User: Which surface of this POTRA domain-containing protein from Acinetobacter does the starting minibinder cover?

Target: MNFKIISSSITTLLLSLSIPSYATELDDYLIQNQLIEQNYKIKDSKNLDDVLNALSDEDSRVLPVQIDQNTVIEKIRLYHDHIDLEGIITSENFKQFSDSMGKEKTQQFLMQGMLENCGLIFENEFQRRNPYYVKMKLSSAEKVYELKLKNDQCQF

Starting binder: DEEAFEELTQKLLEVQKEFFRSVRGIEPDEITEAILDEKAKDFKKVLEDYAKDHPDFDPEKFLVRLVGFVRTVLYFILYVFGRRR

Modelled complex:
């Protein structure tokens, strides 16, 4: 008997009971200031990046932040075409899971967890209606997990 | 040990309910709780069946590690992406 049944079952545990995706106050602001069009297509990527940089600076004022006993967020930055994330996972259980499953399988589970939560990850319509990705670097013990999730891998 | 394994299954369920509450801002209703409970019970059965054929596999130790992993992933997603709601 192979381990694939357990692996598939783990993926279902990462599934969110999804929320509807809709336009946000940020989307409305960007339309009002002519940075994106009424159909959410990016109109002015340079000035959009200026707005997103200001938001990212505000988010960064509390970073690095320990969000629970197991996780530190080091970087969150938004751009017109992607989000940069960096985090440190200090959970011993996460480490032991990764050691038992191996880095490659653990990275697959992390990617599946992201894919099951696309609506939270690409929360604004401009992030769903234009080419967009999330780049993520997670460090746990001596292992580094680098993930890239494109919005075209999602079902909205 | 069946009692310890059941306790770990309940911890997994609680992690999923915490995530639901944080994402939706409300308690799960009876239908949602039944869905989450069924997922936890199905996974427990998958581990038990695998352990029958693999005597070196320790399902309790695996489940402890898995609960920690699932909680870490879901709360990371929630904090990073859900905070702007």
């Amino acid at each position: 008997m192979n381990f694939k049944i357990i692996s598939s079952s783990i993926t279902t545990l990462l599934l969110s009971l999804s929320i509807p995706s809709y336009a946000t106050e940020l989307d409305d602001y960007l339309i009002q200031n002519q940075l994106i069009e009424q159909n959410y297509k990016i109109k002015d990527s340079k000035n959009l990046d200026d707005v997103l940089n200001a938001l990212s600076d505000e988010d960064s004022r509390v970073l690095p932040v320990q969000i629970d006993q197991n996780t530190v967020i080091e970087k969150i930055r938004l751009y017109h075409d992607h989000i940069d994330l960096e985090g440190i996972i200090t959970s011993e259980n996460f480490k032991q899971f990764s050691d038992s499953m191996g880095k490659e399988k653990t990275q697959q589970f992390l990617m599946q967890g992201m894919l099951e939560n696309c609506g939270l990850i690409f929360e604004n319509e401009f992030q769903r209606r234009n080419p967009y990705y999330v780049k993520m670097k997670l460090s746990s013990a001596e292992k580094v997990y680098e993930l890239k999730l494109k919005n075209d891998q999602c079902q909205f | 040990d069946e009692e310890a394994f059941e306790e770990l299954t309940q911890k997994l369920l609680e992690v999923q309910k915490e995530f639901f509450r944080s994402v939706r801002g409300i308690e799960p209703d009876e239908i949602t709780e039944a869905i989450l409970d069924e997922k936890a019970k199905d996974f427990k059965k998958v581990l038990e069946d695998y352990a029958k054929d693999h005597p070196d596999f320790d399902p309790e130790k695996f489940l402890v590690r898995l609960v920690g992993f699932v909680r870490t992933v879901l709360y990371f997603i929630l904090y990073v992406f859900g905070r702007r709601r």

Advisor: It covers a largely hydrophobic surface. The binder's first two helices lie along the target's greasy N-terminal segment, while its third crosses target helices bearing Phe97 and Met114 and strands bearing Ile73 and Met136. Every structure is computed, and every outcome reflects a prediction model's interface score, unconfirmed by experiment. Each variant is compared with the incumbent, the best design so far.

User: What do Q16N in helix 1 and R65A in helix 3 do?

Advisor: They give a predicted loss. Binder Gln16 hydrogen-bonds to the backbone of target Leu13, which the shorter asparagine only grazes. Ala65 still rests against target Gln96 and Phe97 but drops arginine's hydrogen bond to Gln96. Either missing bond could contribute.

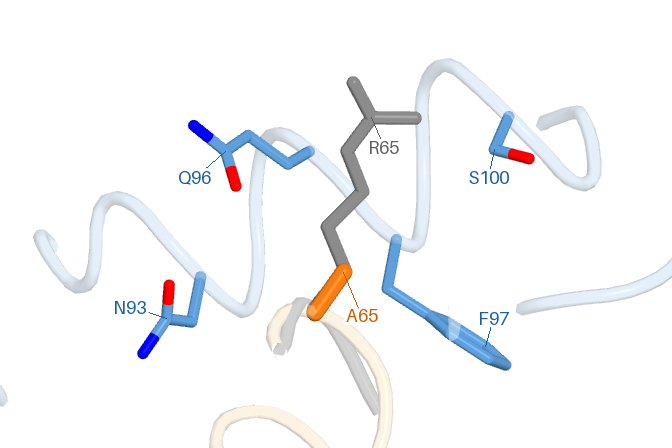
R65A beside target Gln96 and Phe97, with the old side chain gray, the new one orange and target residues blue. These views use one predicted model apiece and draw its polar contacts as dashes; the text follows the consensus of the predictions, so the two can differ.

User: How about F43S and V46M in helix 2, with I77Y and F81I in helix 3?

Advisor: That is a large predicted loss, with no reliable placement of the binder. Originally, binder Phe43 and Val46 cover the target's N-terminal segment, Ile77 meets target Met114 and Asn117, and Phe81 nestles among target Leu85, Ile121 and Val134. Removing two rings while enlarging two other side chains may spoil the fit.

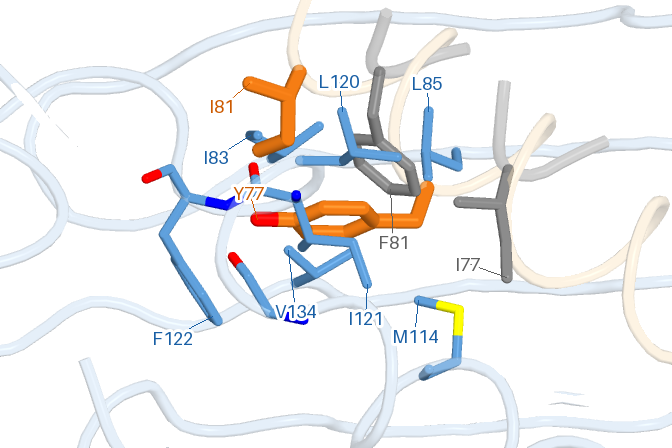
I77Y and F81I, laid onto the earlier pose, near target Leu85, Met114 and Ile121.

User: And R24N, in the loop after helix 1, with F69V in helix 3?

Advisor: The pair is computed to be unfavorable. Asn24 loses arginine's hydrogen bond to the backbone of target Ser18. Val69 keeps target Phe94, Phe97 and Phe109 as neighbors but no longer reaches Leu110, so it may underfill this aromatic patch.

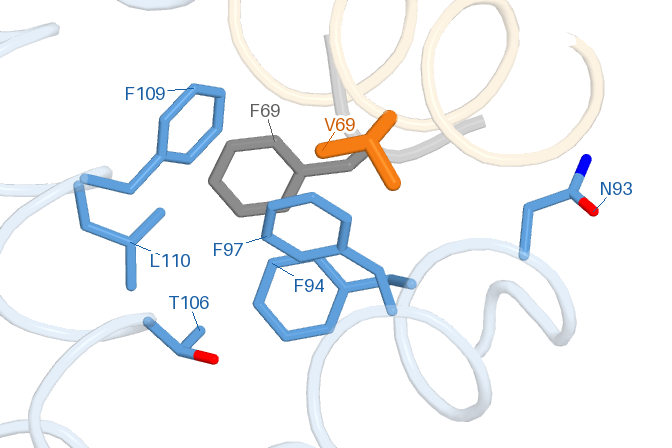
F69V among target Phe94, Phe97, Phe109 and Leu110.

User: What happens with V46N and, just past helix 2, H54F?

Advisor: The variant is inferior by the score. Binder Val46 sits against target Ile5 and Ile6, whereas polar asparagine only brushes that stretch, plausibly a poor match for its hydrocarbon surface. Phe54 fails to keep histidine's contact with target Met1.

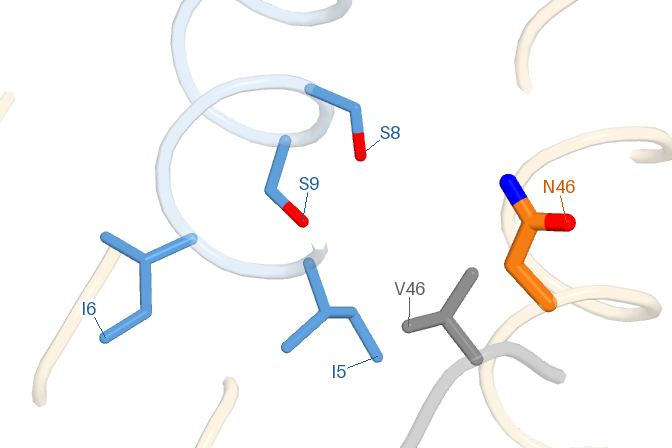
V46N near target Ile5, Ile6 and Ser8.

User: Suppose we combine F19W, F76Y, F81Y and, at the tail, R85Q?

Advisor: A large loss is predicted, and the binding arrangement becomes uncertain. In the incumbent, Phe19 touches target Ser16, Arg85 is peripheral, and Phe76 and Phe81 occupy hydrophobic sites around target Met136. Burying tyrosine hydroxyls there could be costly, though no replacement is isolated.

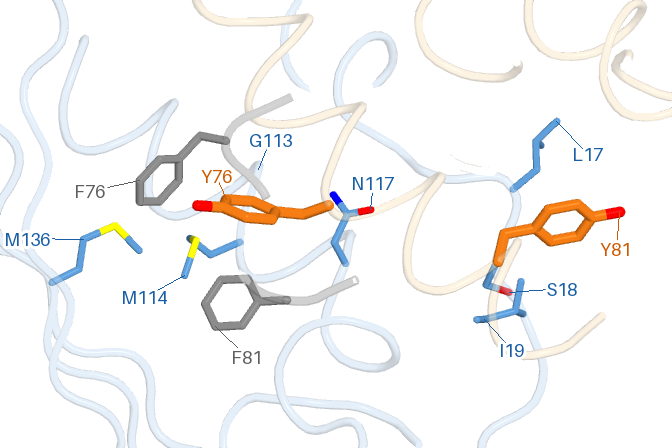
F81Y and F76Y, laid onto the earlier pose, with target Met114, Asn117 and Met136.

User: What about V70I and L74A, a turn apart in helix 3?

Advisor: They are computed to be strongly unfavorable. Both original side chains press against target Leu14, but Ile70 only skims it and Ala74 merely brushes target Leu15. Binder Val73 also loses Leu14, suggesting that a whole hydrophobic cluster loosens.

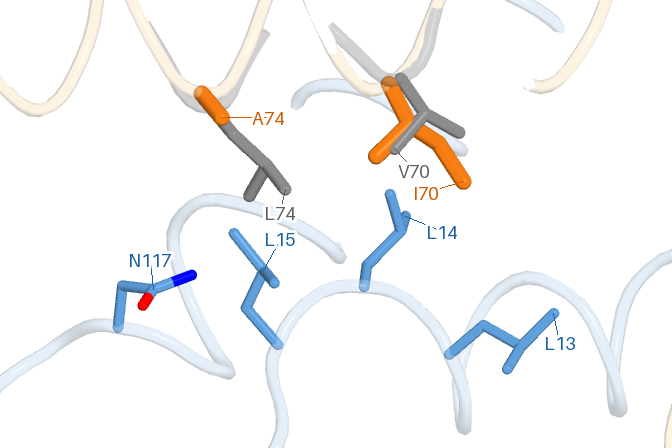
V70I and L74A near target Leu14 and Leu15.

User: How do D53H in helix 2 and R71D in helix 3 fare?

Advisor: They bring a predicted loss. Position 53 hardly engages the target either way. Binder Arg71 forms a salt bridge with target Asp68, and aspartate removes it, possibly adding repulsion. New contacts between binder Tyr75 and target Ile67 apparently fail to compensate.

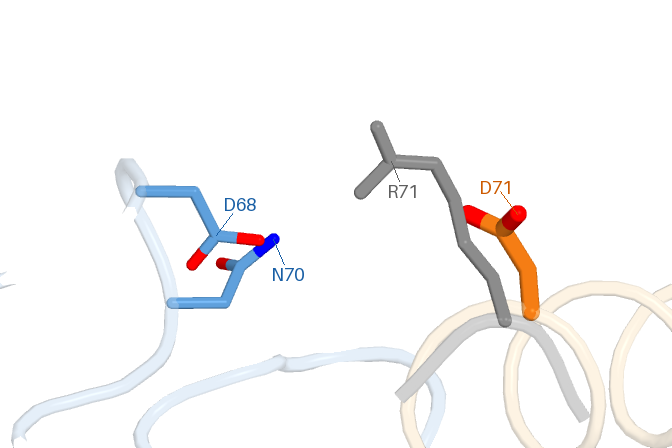
R71D beside target Asp68 and Asn70.

User: What comes of R65H, F69M, F76L and R85A?

Advisor: By the score, this variant is inferior. His65 lacks the hydrogen bond to target Gln96, and Leu76 keeps target Met136 and Leu138 but loses Ile73. Met69 retains phenylalanine's partners, and Ala85 adds a backbone hydrogen bond to target Glu123. Binder Arg71 also loses its salt bridge, so the cost may be spread out.

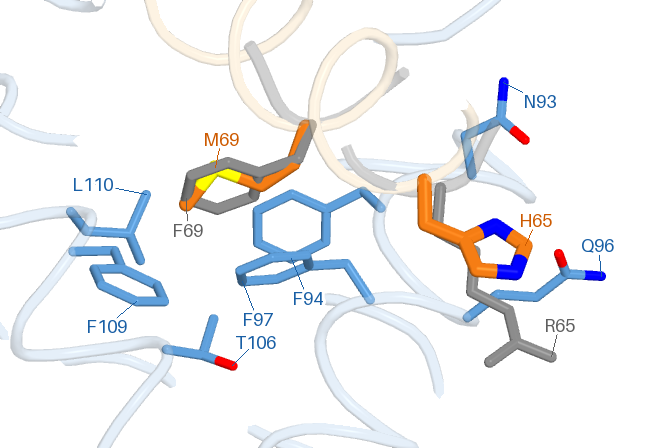
F69M and R65H near target Phe94, Gln96, Phe97 and Phe109.

User: And the helix 1 neighbors F19L and F20Y?

Advisor: The predicted loss is large, leaving no dependable pose. The two phenylalanines lie against target Ser16 and Leu17, respectively. Leucine offers less surface and tyrosine adds polarity, but these contacts hardly explain so large an effect.

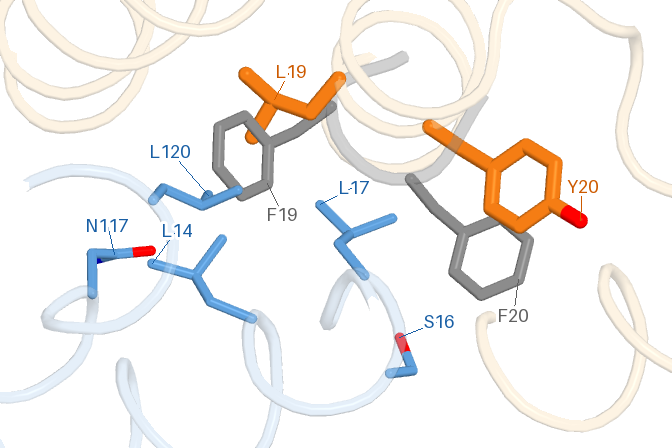
F19L and F20Y near target Ser16 and Leu17.

User: What if we make F43H, D53K, V64N and Y79K?

Advisor: The set is far inferior by the score, and the complex cannot be modelled confidently. Positions 53 and 64 are marginal contacts. Binder Phe43, however, covers target Ile10 and Leu13, and Tyr79 covers target Val65, Ile67 and Ile73. Polar histidine and charged lysine probably suit those oily surfaces poorly.

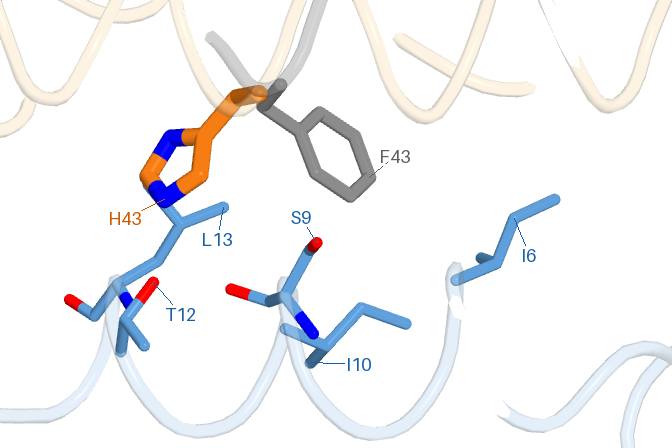
F43H, laid onto the earlier pose, beside target Ser9, Ile10 and Leu13.

User: How does V23A, F43G, R65N and R84L compare?

Advisor: It is about level by the score, so the incumbent stays. Ala23 keeps target Leu120 but loses Ile19, Gly43 gives up nearly all contact, Asn65 drops the bond to target Gln96, and Leu84 forfeits a salt bridge with target Asp59. New contacts from binder Val46 and Leu66 may compensate. Phe43 thus looks dispensable here, so its removal alone may not explain the earlier losses.

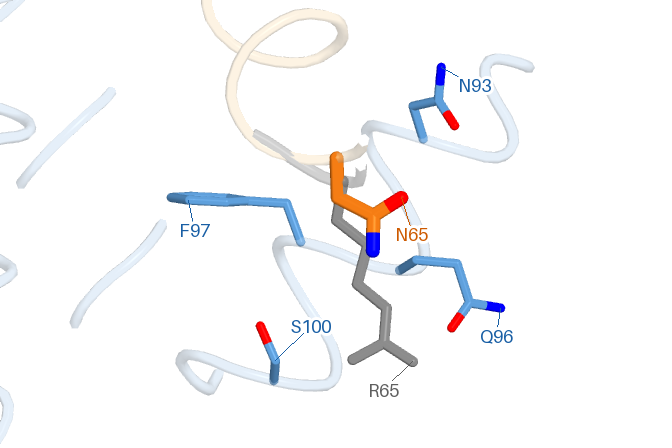
R65N beside target Gln96 and Phe97.

User: What about F57Y, in the loop before helix 3, with R71M?

Advisor: This is computed to be very unfavorable, with no trustworthy docking. Binder Phe57 only grazes target Ile6, and neutral methionine cannot replace Arg71's salt bridge to target Asp68. Other variants lose that bridge and remain docked, so it is an incomplete explanation.

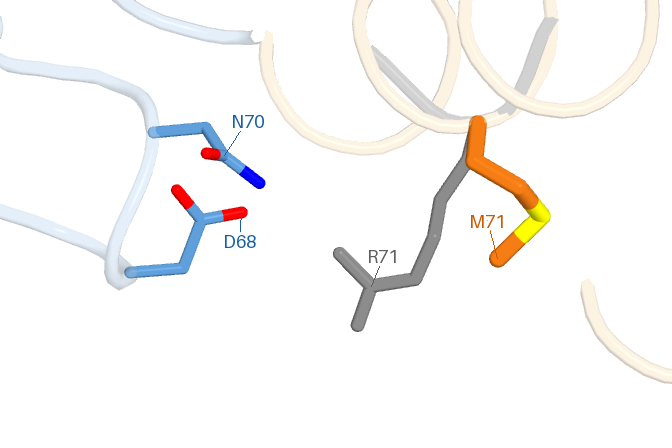
R71M near target Asp68 and Asn70.

User: What does Q16N do alongside V73W in helix 3?

Advisor: The pair gives a large predicted gain and becomes the incumbent. The pose shifts. Where Val73 touches target Leu14, Trp73 fills a pocket of target Leu110, Met114, Met136, Leu138 and Leu147, and hydrogen-bonds to Leu110's backbone. Indole suits such a site, being a broad hydrophobic ring with a hydrogen-bond donor.

Helix 1 gives up contacts with the target's N-terminal segment. Asn16 trades target Leu13 for hydrogen bonds to target Gln112 and the Phe109 backbone, while binder Phe5 meets target Met101 and binder Glu6 pairs with target Lys105. Since Q16N also appears in a losing variant, tryptophan is the likelier driver, but it is not isolated.

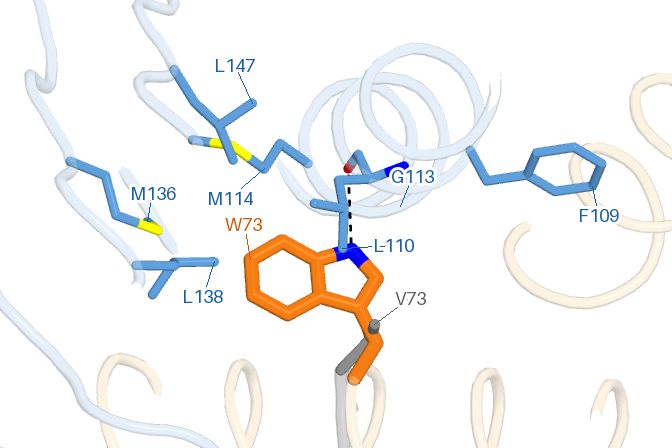
V73W among target Leu110, Met114, Met136, Leu138 and Leu147.

User: From there, what do N16V and R65N change?

Advisor: They are computed to be roughly neutral and are not kept. Val16 still touches target Phe109 without asparagine's hydrogen bonds. Asn65 stays against target Gln96 and Phe97 without arginine's bonds to Gln96 and Ser100. These polar links appear optional.

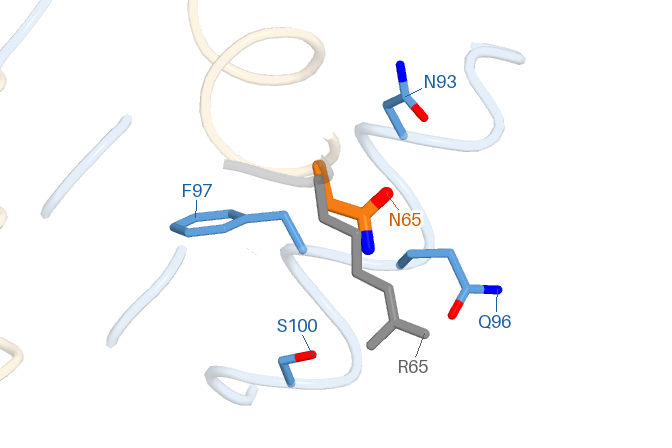
R65N near target Gln96, Phe97 and Ser100.

User: And R65A with W73L?

Advisor: There is no clear predicted gain or loss, so Trp73 stays. Ala65 again sheds arginine's hydrogen bonds. Of tryptophan's partners, Leu73 keeps only target Leu110, but binder Ile77 and Phe81 pick up target Met114. Neighbors may make up the difference, so the indole does not seem essential.

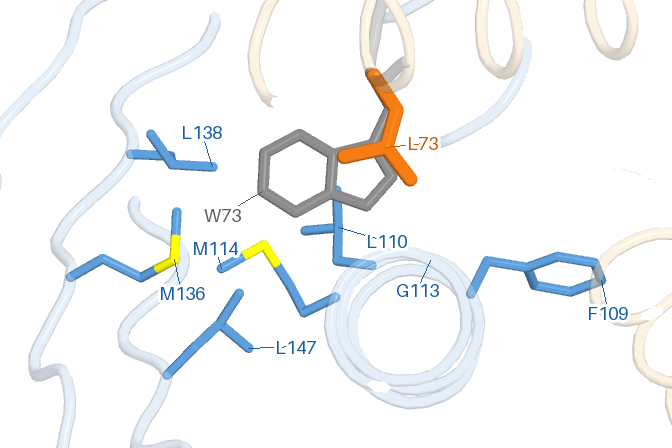
W73L beside target Leu110, Met114 and Met136.

User: What about F5W, N16D and R21Y in helix 1, plus I77L?

Advisor: The score is essentially unchanged, as is the incumbent. Trp5 keeps target Met101 and Lys105, Asp16 touches target Phe109 without hydrogen bonding, and Leu77 keeps target Gly113 but loses Asn117. Tyr21 gives up a salt bridge to target Glu116, as does binder Arg24, suggesting that this edge is forgiving.

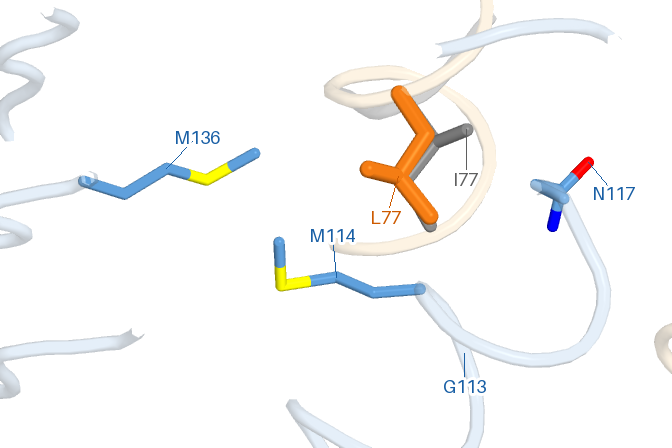
I77L near target Gly113, Met114 and Asn117.

User: How do P28D, T32L, R65A and F76M fare?

Advisor: They are superior by the score and are all carried forward. Loop position 28 and helix 2 position 32 have no stable target contact before or after. Ala65 keeps target Gln96 and Phe97 without hydrogen bonds. Met76 retains target Thr71, Ile73 and Leu138 but releases Leu85 and Met136, while binder Tyr79 gains target Val65 and Ile73. Flexible methionine may let the helix settle against the strands, although the contacts cannot assign credit.

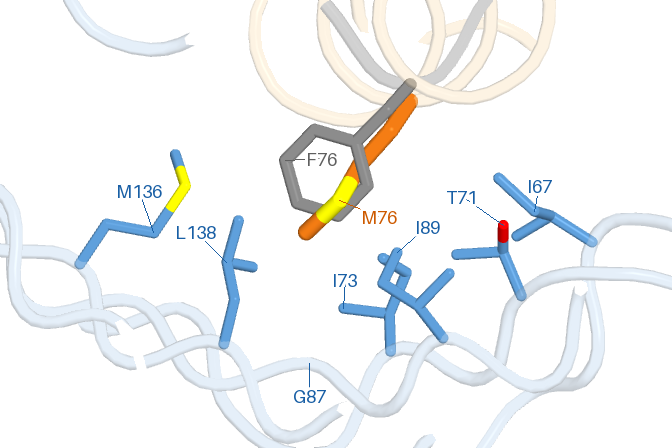
F76M among target Thr71, Ile73 and Leu138.

User: And R24D, L66I, I77L and R83K?

Advisor: The variant is computed to be about equivalent and is not adopted. Asp24 loses arginine's bonds to target Glu116, and Lys83 loses the salt bridges to target Asp59 and Glu123. Ile66 preserves contact with target Phe97, while Leu77 loosens from target Gly113 and Asn117. New hydrogen bonds from binder Asn16 and Phe20 may offset this.

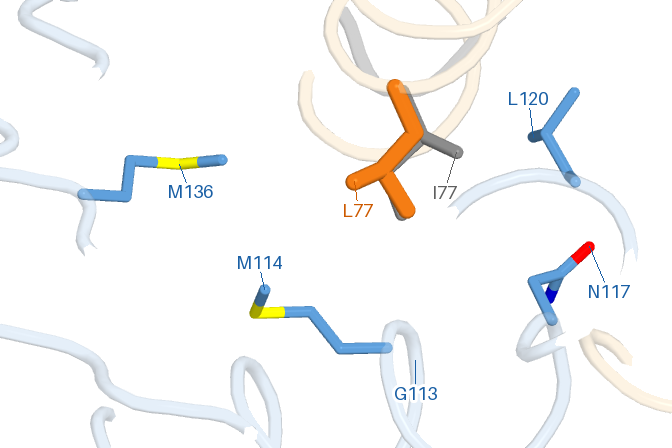
I77L beside target Gly113, Met114, Asn117 and Leu120.

User: Which design is best overall?

Advisor: The one carrying Q16N, P28D, T32L, R65A, V73W and F76M. It is far superior to the start by the score, with a confidently predicted interface.

Final binder: DEEAFEELTQKLLEVNKEFFRSVRGIEDDEILEAILDEKAKDFKKVLEDYAKDHPDFDPEKFLVALVGFVRTWLYMILYVFGRRR

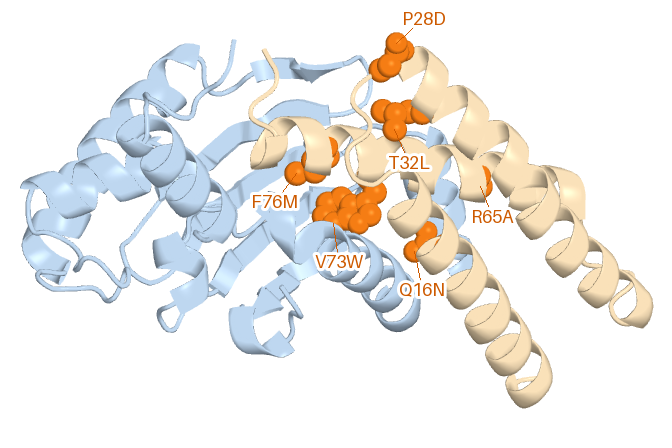
The whole final complex, with the target pale blue, the binder pale orange and side chains that differ from the start as orange spheres.

User: So what does this target want from a binder?

Advisor: The predictions favor a hydrophobic face on helix 3. Binder Phe69 meets the target's aromatic patch around Phe94, Phe97 and Phe109. Position 73 favors a nonpolar side chain larger than valine beside target Leu110, with tryptophan reaching deepest and leucine tolerated. Met76, Tyr79, Val80 and Phe81 cover the target's strands. Helix 1 adds support, with binder Leu13 and Phe20 along the target's Gln108 to Glu116 stretch.

Binder positions 16 and 65 accept varied side chains in the final pose, and the salt bridges from binder Arg21, Arg24 and Arg83 appear negotiable. The predictions disfavor added polarity at 76, 79 and 81 and, in the starting pose, shrinking 69 or 74 or removing the positive charge at 71. Each of those warnings is an inference from combined replacements.